# Engineering an antibody Fv against a bacterial DUF309 domain-containing protein

Target sequence: MEPEFITPNSQRYSVRPFPAYRHLPFTNAHPFLDQDGHSYGEKLTPVDSFTTQNWHHCDEYLYSIDLFNHGFWWEAHERLKYVSIGAGRESEIGQFVQGLIQIAAALLKHFMQEETGASTLAELGAKRLQTFTGLYLGIDVDTLLAQLQDCLKTADAKYPQIHLVIS

Starting Fv, with heavy chain (HC) and light chain (LC) each numbered sequentially: VH: QVQLQQSGPGLVKPSGTLSLTCAVSGASITSSRFLSWVRQSPGRGLEWIGGIASNGRTFYSPSLKSRVTMSVDQPKNQFSLHLTSVTAADTAVYYCARKDDVSDYWGQGTLVTVSS VL: DIQLTQSPSSLSVSVGDRVTITCRASQAIFYELAWYQQKPGKAPKLLLYAEDIRASGVPSRFSGSGSGTDFTLTISSLQPEDFATYYCQHSSNYQFFGGGTKVEIK

This is the structural model for those sequences.
């Protein structure tokens, strides 16, 4: 089953190719741990620096947004973990990225029809993001949260996408 | 109310095969997210043996994968563990478990002793 | 492989104490961490999943936190029924447990 998005064919921010498959926990190969996983042998490390001034140069962040926008929610949240650590997990930026991780996980659970887990993670992620108004790290927070809420209302709702504002 | 009921012999000879079955009531086995076997040697910690995803794909602990087989019997709403070439080190309490979205269910435990 | 190291291996504590148990992952696993409670002769019971979300029926004195690789289970005020062994678990296709922490009466 393929997810349906609000805006098909969203803009790419990174040149890196997508993984060979979307990981669905408990169904297909673990991307990093299984020999037939799409990222077997790759080691993820925290990004060196991630700030409100340099986020648009962080390829791991930009690639994570591409992954998010194309339904690779497990892969997006996994890479965003290392962006969050790089920003400092307890920092304002690190907490915002943790909210994005929770939203990606919520969308993944919704796609897998795990609706109670999806609602729980979405609520936690939205609580983290709702203290940020306007644009933050290129993200229109109010738009993302509105799209998330609409997506979780029905089984056939279209999935959210993030359109980064780089200026 | 989901319940897991274990059955199988509690005594296995060395070099034999340990075989256990877990019967699921109150829900279809095909609606589970993940079905697992976990063991615990006397006075020791929990050791995950392996699991079966809803699509039948298996994931086995690397330390046991050469000796373990797990399967689902959908008509009987059961899943099973087979561990071959057992030794005294395999003496443990064995648990079956079912993971759903936000819920986790465990069998009652079966002590399996490997003894001549 | 992802390894989970729990500390301490045991705690001797009194009713009413604040109890803190740690779990360190060899790689970043963030919300993919669960906590279990096990009493002697019983199957493990899920306490927390997704690092800090309480399972149904779990009292609010149990809380979790984490920093991507370092995770904490806290019991804010220990009750008599909380003397047990606690395990962390990586919740993925491979569901490895930590070594356990026995919480016993002082």
């Amino acid at each position: 089953m393929e997810p349906e998005f609000i805006t098909p064919n969203s803009q790419r921010y990174s040149v890196r190719p997508f993984p060979a498959y979307r990981h669905l926990p408990f169904t297909n190969a673990h991307p990093f741990l299984d020999q037939d996983g799409h990222s077997y042998g790759e080691k993820l490390t925290p990004v060196d620096s991630f700030t409100t001034q340099n986020w648009h140069h962080c390829d791991e962040y930009l690639y994570s947004i591409d992954l998010f926008n194309h339904g690779f929610w497990w892969e997006a949240h996994e890479r965003l973990k290392y962006v969050s650590i790089g920003a400092g997990r307890e920092s304002e930026i690190g907490q915002f990225v943790q909210g994005l991780i929770q939203i990606a996980a919520a969308l993944l659970k919704h796609f897998m029809q795990e609706e109670t887990g999806a609602s729980t993670l979405a609520e936690l992620g939205a609580k983290r993001l709702q203290t940020f108004t306007g644009l933050y790290l290129g993200i229109d927070v109010d738009t993302l949260l509105a799209q998330l809420q609409d997506c979780l209302k029905t089984a056939d709702a279209k999935y959210p996408q993030i359109h980064l504002v780089i200026s | 109310q989901v319940q897991l009921q274990q059955s199988g012999p509690g005594l296995v000879k060395p070099s034999g095969t340990l075989s256990l079955t877990c019967a699921v009531s109150g829900a279809s086995i095909t609606s589970s997210r993940f079905l697992s076997w976990v063991r615990q040697s006397p006075g020791r910690g929990l050791e995950w043996i392996g699991g079966i995803a809803s699509n039948g794909r298996t994931f086995y602990s690397p330390s046991l994968k050469s000796r373990v087989t797990m399967s689902v019997d959908q008509p009987k709403n059961q899943f099973s563990l087979h561990l071959t070439s057992v030794t005294a080190a395999d003496t443990a309490v064995y648990y079956c478990a079912r993971k759903d979205d936000v819920s986790d269910y465990w069998g009652q435990g079966t002590l399996v002793t490997v003894s001549s | 492989d992802i390894q989970l190291t729990q500390s301490p291996s045991s705690l001797s504590v009194s009713v009413g104490d604040r109890v803190t148990i740690t779990c360190r992952a060899s790689q970043a696993i963030f919300y993919e961490l669960a906590w279990y409670q096990q009493k002697p002769g019983k199957a493990p019971k899920l306490l927390l999943y997704a690092e800090d979300i309480r399972a149904s029926g779990v009292p609010s004195r149990f809380s979790g936190s984490g920093s991507g690789t370092d995770f904490t289970l806290t019991i804010s005020s220990l009750q008599p029924e909380d003397f047990a062994t606690y395990y962390c678990q990586h919740s993925s296709n491979y569901q490895f447990f930590g070594g356990g922490t026995k919480v016993e009466i002082k």

All structures and binding outcomes here are computational predictions, not measurements.

1. The first candidate, HC Asn55→Ile + HC Phe59→Leu + LC Ala28→Ser, leaves predicted binding essentially unchanged. In CDR-H2, Ile55 still touches target Thr27 but cannot make the asparagine's hydrogen bond to its backbone, and Leu59 gives up only marginal contacts. In CDR-L1, Ser28 hydrogen-bonds to target Tyr82, perhaps compensating. The starting design remains the template.

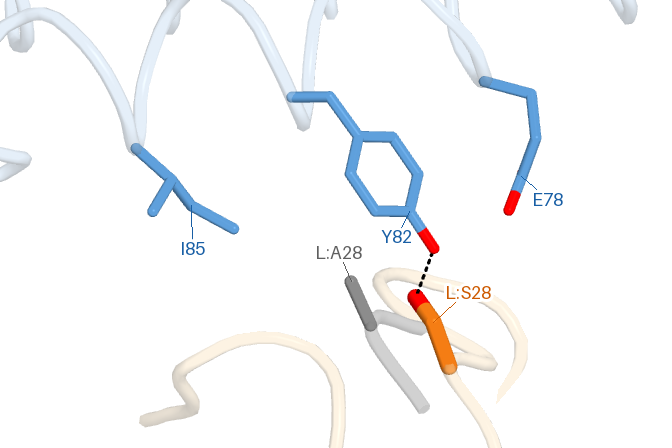
LC Ala28→Ser near target Glu78, Tyr82 and Ile85, with the old side chain gray, the new one orange and target residues blue. In every panel, a dashed line is a polar contact in that particular model; the text goes by what most predictions agree on, which may be fewer bonds.

2. With HC Arg33→Gly + LC Phe30→His, computed binding holds steady. Glycine removes the CDR-H1 salt bridge to target Glu114. In CDR-L1, Phe30 lies against target Lys81, Ser84, Ile85 and Ile101, whereas histidine reaches only Lys81. The contacts do not explain why these losses are tolerated.

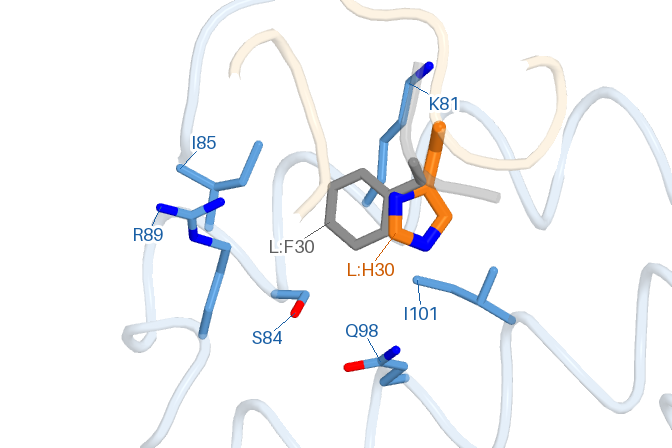
LC Phe30→His beside target Lys81, Ser84, Ile85 and Ile101.

3. LC Glu51→Asp + LC Ile53→Lys + LC Asn93→Arg is predicted to weaken binding. In CDR-L2, the shorter Asp51 loses the salt bridge to target Arg89, and charged Lys53 keeps target Thr120 but leaves the hydrophobic Leu121 and Leu124. In CDR-L3, Arg93 pairs with target Asp34 but surrenders hydrogen bonds to the backbone of Phe26 and Asn28. Any of these losses could be responsible.

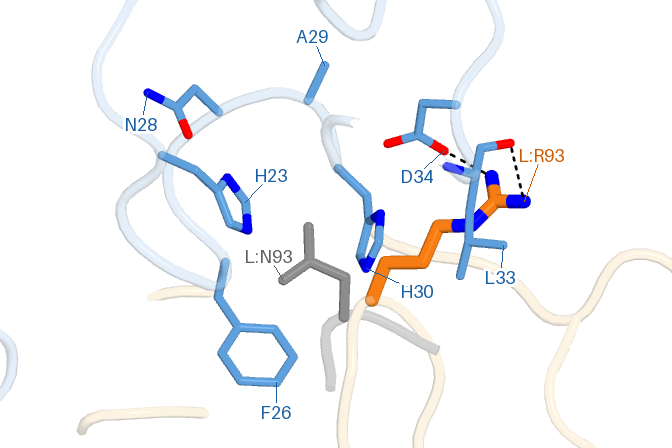
LC Asn93→Arg among target Phe26, Asn28, His30, Leu33 and Asp34.

4. HC Ala53→Gly + HC Arg57→Thr makes computed binding go up. Thr57 exchanges a salt bridge with target Asp36 for a hydrogen bond to the Thr27 backbone. Gly53 withdraws from target Phe26, while HC Phe59 now meets that ring, so trimming CDR-H2 may allow a better aromatic fit. This candidate becomes the template.

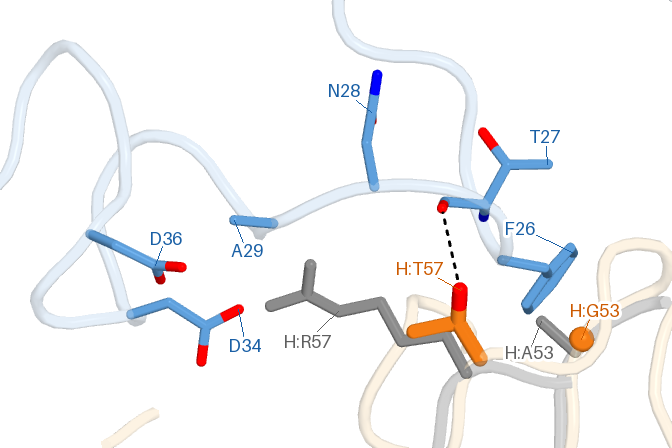
HC Arg57→Thr and HC Ala53→Gly near target Phe26, Thr27 and Asp36.

5. Predicted binding is improved by HC Thr57→Arg + LC Ser92→Asp. Arg57 recovers its salt bridge with target Asp36. In CDR-L3, where serine only grazes the target, Asp92 hydrogen-bonds to target His23 and Trp74 and rests against Pro25 and His30. A carboxylate suits those ring NH donors, making it the likelier contributor, although neither mutation is isolated. Both join HC Gly53 in the template.

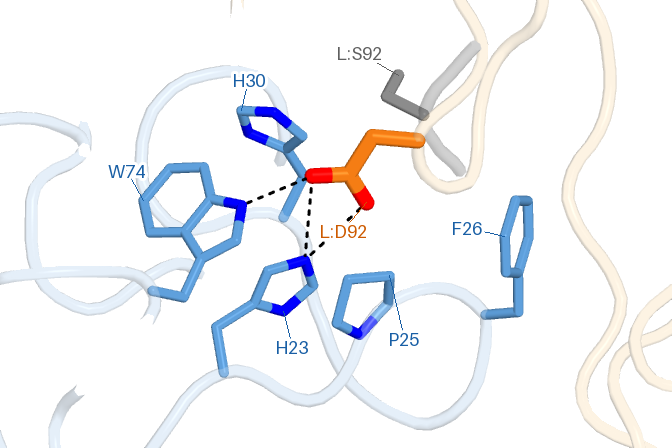
LC Ser92→Asp among target His23, Pro25, His30 and Trp74.

6. For HC Gly53→Ala + HC Arg57→Tyr + LC Asp92→Ser, computed binding goes down sharply. Ala53 touches target Phe26 again, but Tyr57 loses the Asp36 salt bridge and Ser92 loses the hydrogen bonds to target His23 and Trp74. Two of these mutations reverse changes that accompanied earlier gains, which plausibly explains much of the decline.

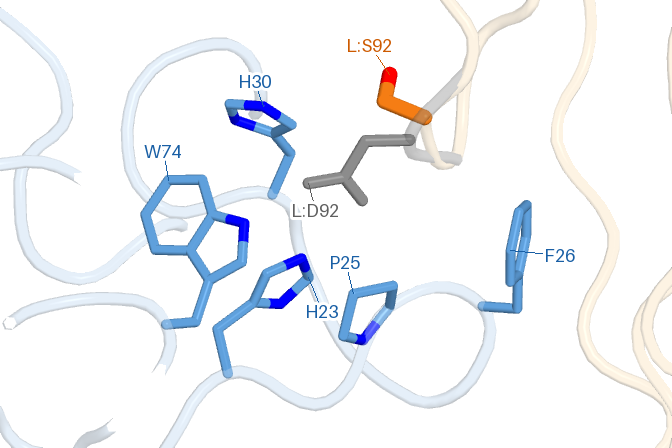
LC Asp92→Ser facing target His23, Pro25, His30 and Trp74.

7. LC Phe30→Thr + LC Tyr94→Gly is expected neither to help nor to hurt. Thr30 keeps contact with target Lys81, reaches Ile101 and hydrogen-bonds to His77. Gly94 abandons the CDR-L3 hydrogen bond to target Asp34. Either the effects cancel or neither aromatic side chain is critical.

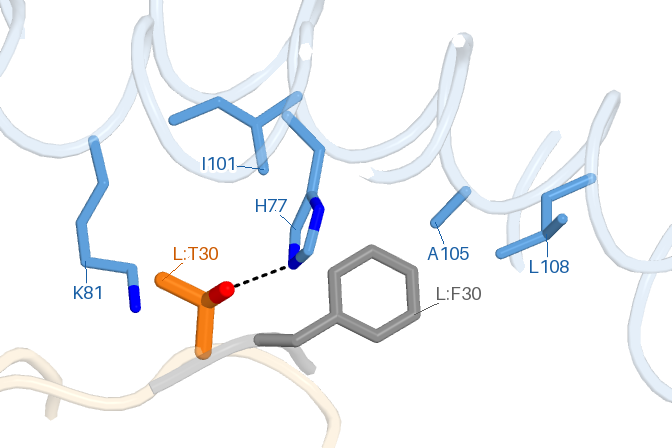
LC Phe30→Thr near target His77, Lys81 and Ile101.

8. Predicted binding is unchanged with HC Asn55→His + HC Arg57→Ile. Both new side chains lean on target Thr27, while the hydrogen bond to its backbone and the salt bridge to Asp36 disappear. These polar links appear dispensable, perhaps because exposure to water limits their value.

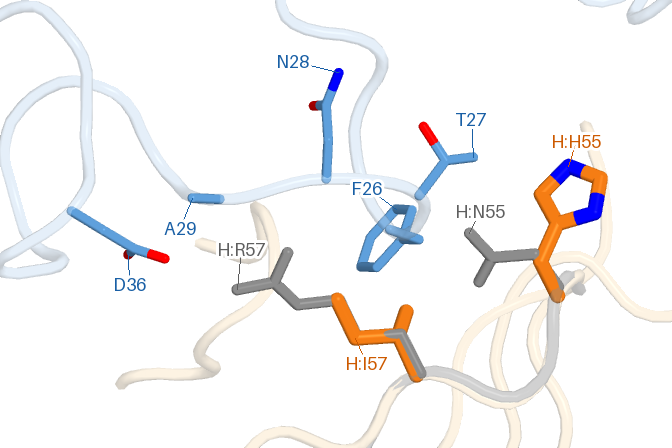
HC Arg57→Ile and HC Asn55→His beside target Thr27, Asn28 and Asp36.

9. The combination HC Arg57→His + HC Phe59→Tyr + LC Phe96→Arg is expected to hurt binding. His57 forfeits the bridge to target Asp36, Tyr59 only brushes Phe26, and Arg96 in CDR-L3 no longer touches target Leu33. Since candidate 8 tolerates losing that bridge, the lost hydrophobic contacts are the likelier cause.

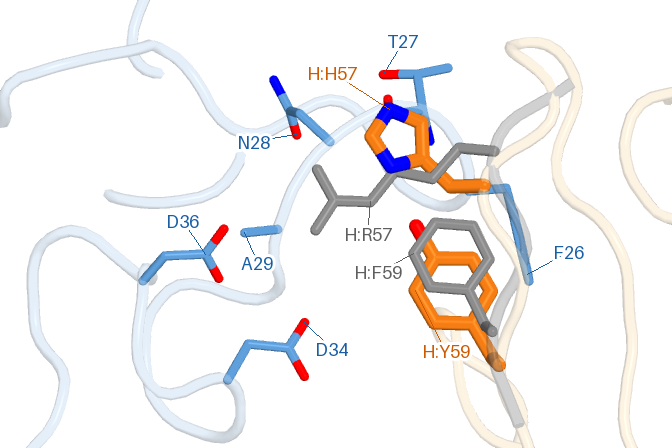
HC Arg57→His and HC Phe59→Tyr near target Phe26, Thr27, Asn28 and Asp36.

10. Computed binding goes down with HC Phe34→Met + LC Phe30→His + LC Phe96→Ser. Met34 in CDR-H1 still meets target Phe26, though without an aromatic ring. His30 shifts from target Lys81 to Trp74, and Ser96 loses Leu33. LC His30 is tolerated in candidate 2, so the other two mutations are more suspect.

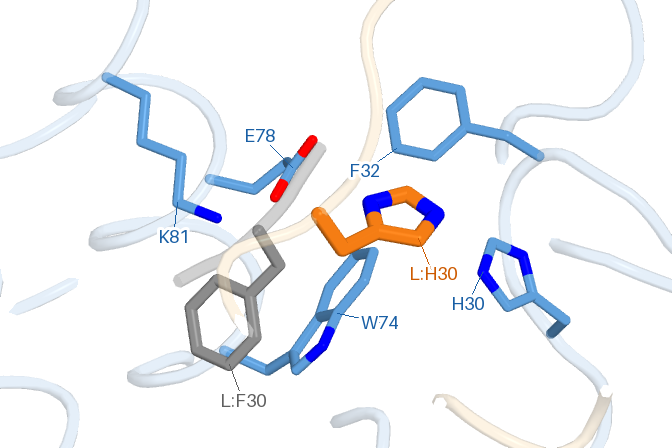
LC Phe30→His near target Trp74, Glu78 and Lys81, with the old binder laid onto the new pose.

11. HC Phe59→Asn + LC Asp92→Tyr is predicted to weaken binding greatly. Asn59 relinquishes target Phe26. Tyr92 preserves the hydrogen bonds to target His23 and Trp74, but replaces a compact charged group with a bulky neutral one, and LC Phe96 loses target Leu33. The missing aromatic contact, the changed chemistry at LC 92, or both may matter.

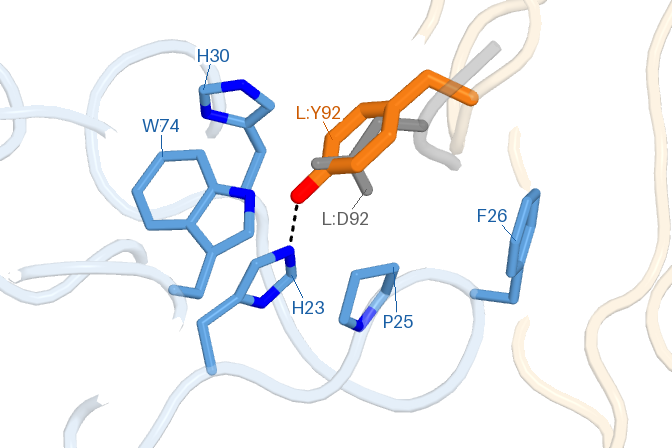
LC Asp92→Tyr among target His23, Pro25, His30 and Trp74.

12. With HC Arg33→Asp + LC Asn93→Arg, predicted binding is much reduced. Asp33 turns a salt bridge with target Glu114 into a meeting of like charges. Arg93 again trades the target's Phe26 and Asn28 backbone for Asp34, and neighboring LC Asp92 loses target His23, Pro25 and His30. Repulsion and a disturbed CDR-L3 are both plausible causes.

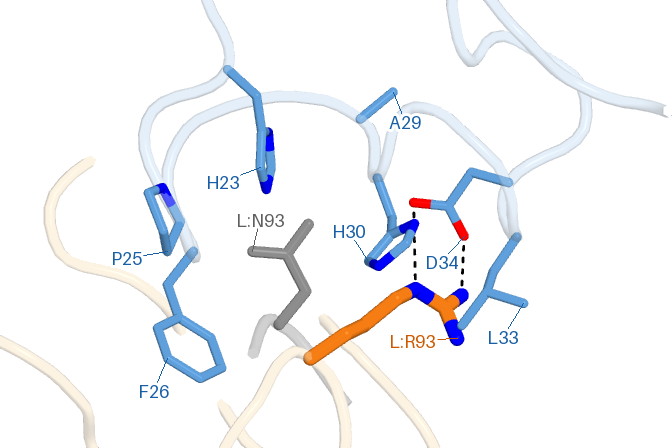
LC Asn93→Arg near target His23, Phe26, His30, Leu33 and Asp34.

13. Computed binding stays level for HC Lys99→Tyr + LC Tyr31→Gln. Position 99 in CDR-H3 loses target Phe26, and Gln31 in CDR-L1 only skims the surface where tyrosine touches target Leu121. LC Glu32 gains a salt bridge with target Lys81, possibly offsetting these losses, though it also approaches the like-charged Glu78.

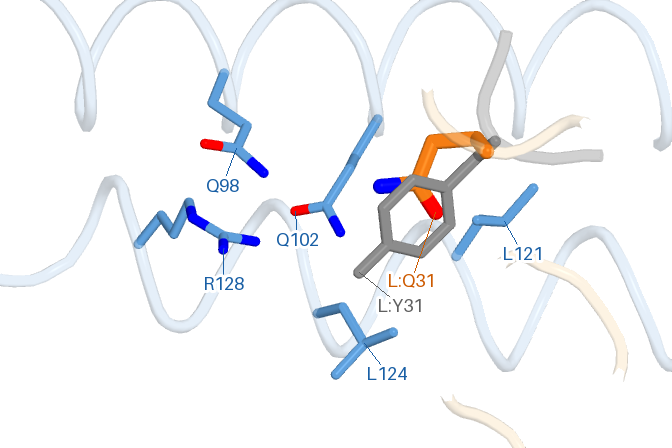
LC Tyr31→Gln facing target Gln98, Gln102 and Leu121.

14. HC Asn55→Glu + HC Arg57→Lys leaves predicted binding about where it is. Glu55 lets go of target Thr27, and Lys57 keeps Asn28 but not Ala29 or Asp36. HC Ser54 gains a main-chain hydrogen bond with target Phe26. This stretch of CDR-H2 again seems permissive.

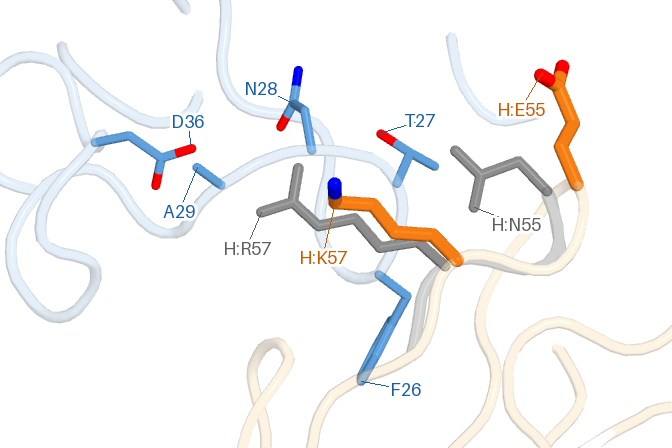
HC Arg57→Lys and HC Asn55→Glu near target Phe26, Thr27, Asn28 and Asp36.

15. HC Phe34→Tyr + LC Tyr31→Phe + LC Glu51→Asp is predicted to strengthen binding. Tyr34 stays against target Phe26, and neither acid at LC 51 makes a lasting contact. Phe31 moves from target Leu121 to a site formed by Gln98, Ile101, Gln102 and Arg128, where a ring lacking a hydroxyl may be easier to bury. LC Phe30 also gains target Ile85, and LC Glu32 hydrogen-bonds to target His77. A better-seated CDR-L1 is a reasonable explanation, but no mutation is isolated. All three enter the template.

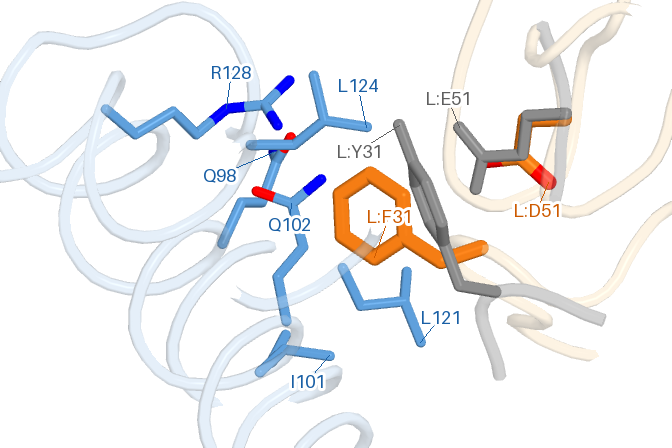
LC Tyr31→Phe and LC Glu51→Asp, with target Gln98, Ile101, Gln102, Leu121 and Arg128.

16. HC Arg33→Asn + HC Asp101→Ser + LC Asp92→Ser is expected to hurt binding severely. Asn33 loses target Phe26 and Glu114. In CDR-H3, Asp101 hydrogen-bonds to the backbone of target Glu115, Thr116 and Gly117, as suits a carboxylate at the start of a helix, and serine keeps none of these bonds. Ser92 again releases target His23 and Trp74. Because candidate 2 tolerates losing HC Arg33, the aspartates probably matter more.

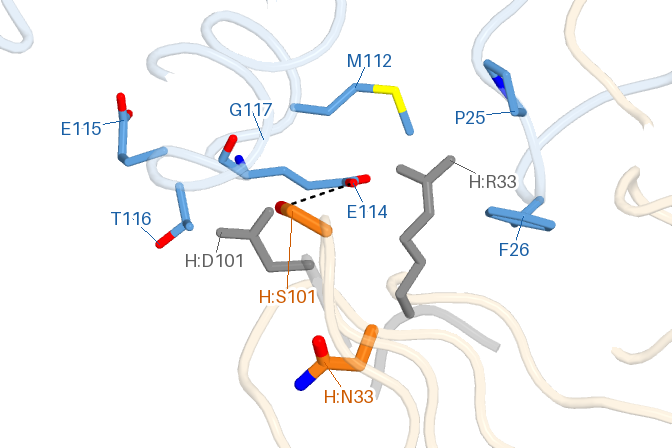
HC Asp101→Ser and HC Arg33→Asn near target Phe26, Glu114, Glu115, Thr116 and Gly117.

17. Predicted binding is reduced by LC Phe31→Asp + LC Glu32→Lys. Asp31 hydrogen-bonds to target His77 but vacates the site around Ile101. Lys32 loses the hydrogen bond to target His77 and the salt bridge to Lys81, without pairing with the nearby acid Glu78. Lost burial and lost charge pairing may both contribute.

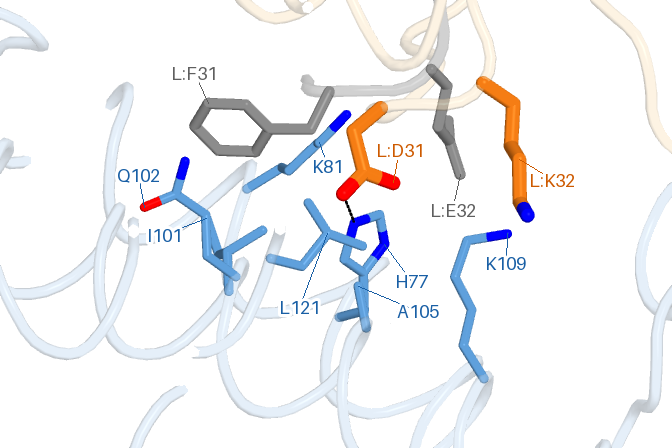
LC Phe31→Asp and LC Glu32→Lys near target His77, Lys81, Ile101 and Gln102.

The best design overall is candidate 15, with predicted binding far better than at the start and a confidently modelled interface. It carries HC Phe34→Tyr + HC Ala53→Gly + LC Tyr31→Phe + LC Glu51→Asp + LC Ser92→Asp.

Final sequence: VH: QVQLQQSGPGLVKPSGTLSLTCAVSGASITSSRYLSWVRQSPGRGLEWIGGIGSNGRTFYSPSLKSRVTMSVDQPKNQFSLHLTSVTAADTAVYYCARKDDVSDYWGQGTLVTVSS VL: DIQLTQSPSSLSVSVGDRVTITCRASQAIFFELAWYQQKPGKAPKLLLYADDIRASGVPSRFSGSGSGTDFTLTISSLQPEDFATYYCQHSDNYQFFGGGTKVEIK

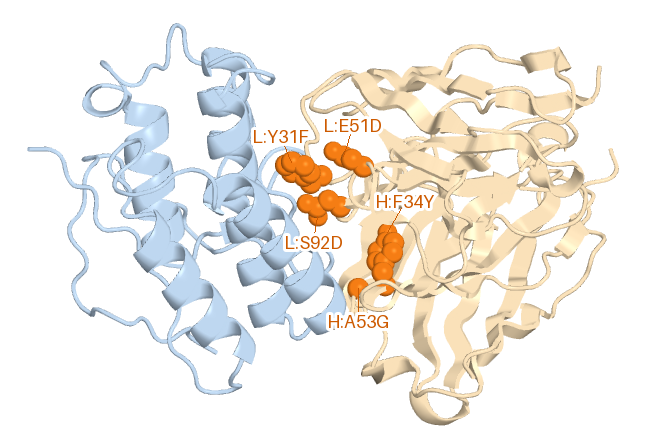
The final complex, with the target pale blue, the binder pale orange and side chains that differ from the start as orange spheres.

The predictions favor a binder that grips the target loop from His23 to Asp34 with both chains. Aromatic rings at HC 34 and HC 59 meet target Phe26, with glycine at HC 53 apparently leaving room. LC Asp92 accepts hydrogen bonds from target His23 and Trp74, LC Asn93 engages the loop's backbone, and LC Phe96 covers target Leu33. On the helices, the favored residues are HC Asp101 at the backbone of target Glu115 to Gly117, LC Phe31 near target Ile101, LC Glu32 beside target Lys81, and hydrophobic LC Ile53 against target Leu124. HC 55, HC 57, LC 30 and LC 94 accept more variety.

Since mutations always come in groups, these preferences are inferences. The predictions disfavor replacing LC Asp92 or HC Asp101, putting arginine at LC 93, placing an acid at HC 33 opposite target Glu114, reversing the charge at LC 32, and exchanging the phenylalanines at HC 59, LC 31 or LC 96 for polar or charged residues.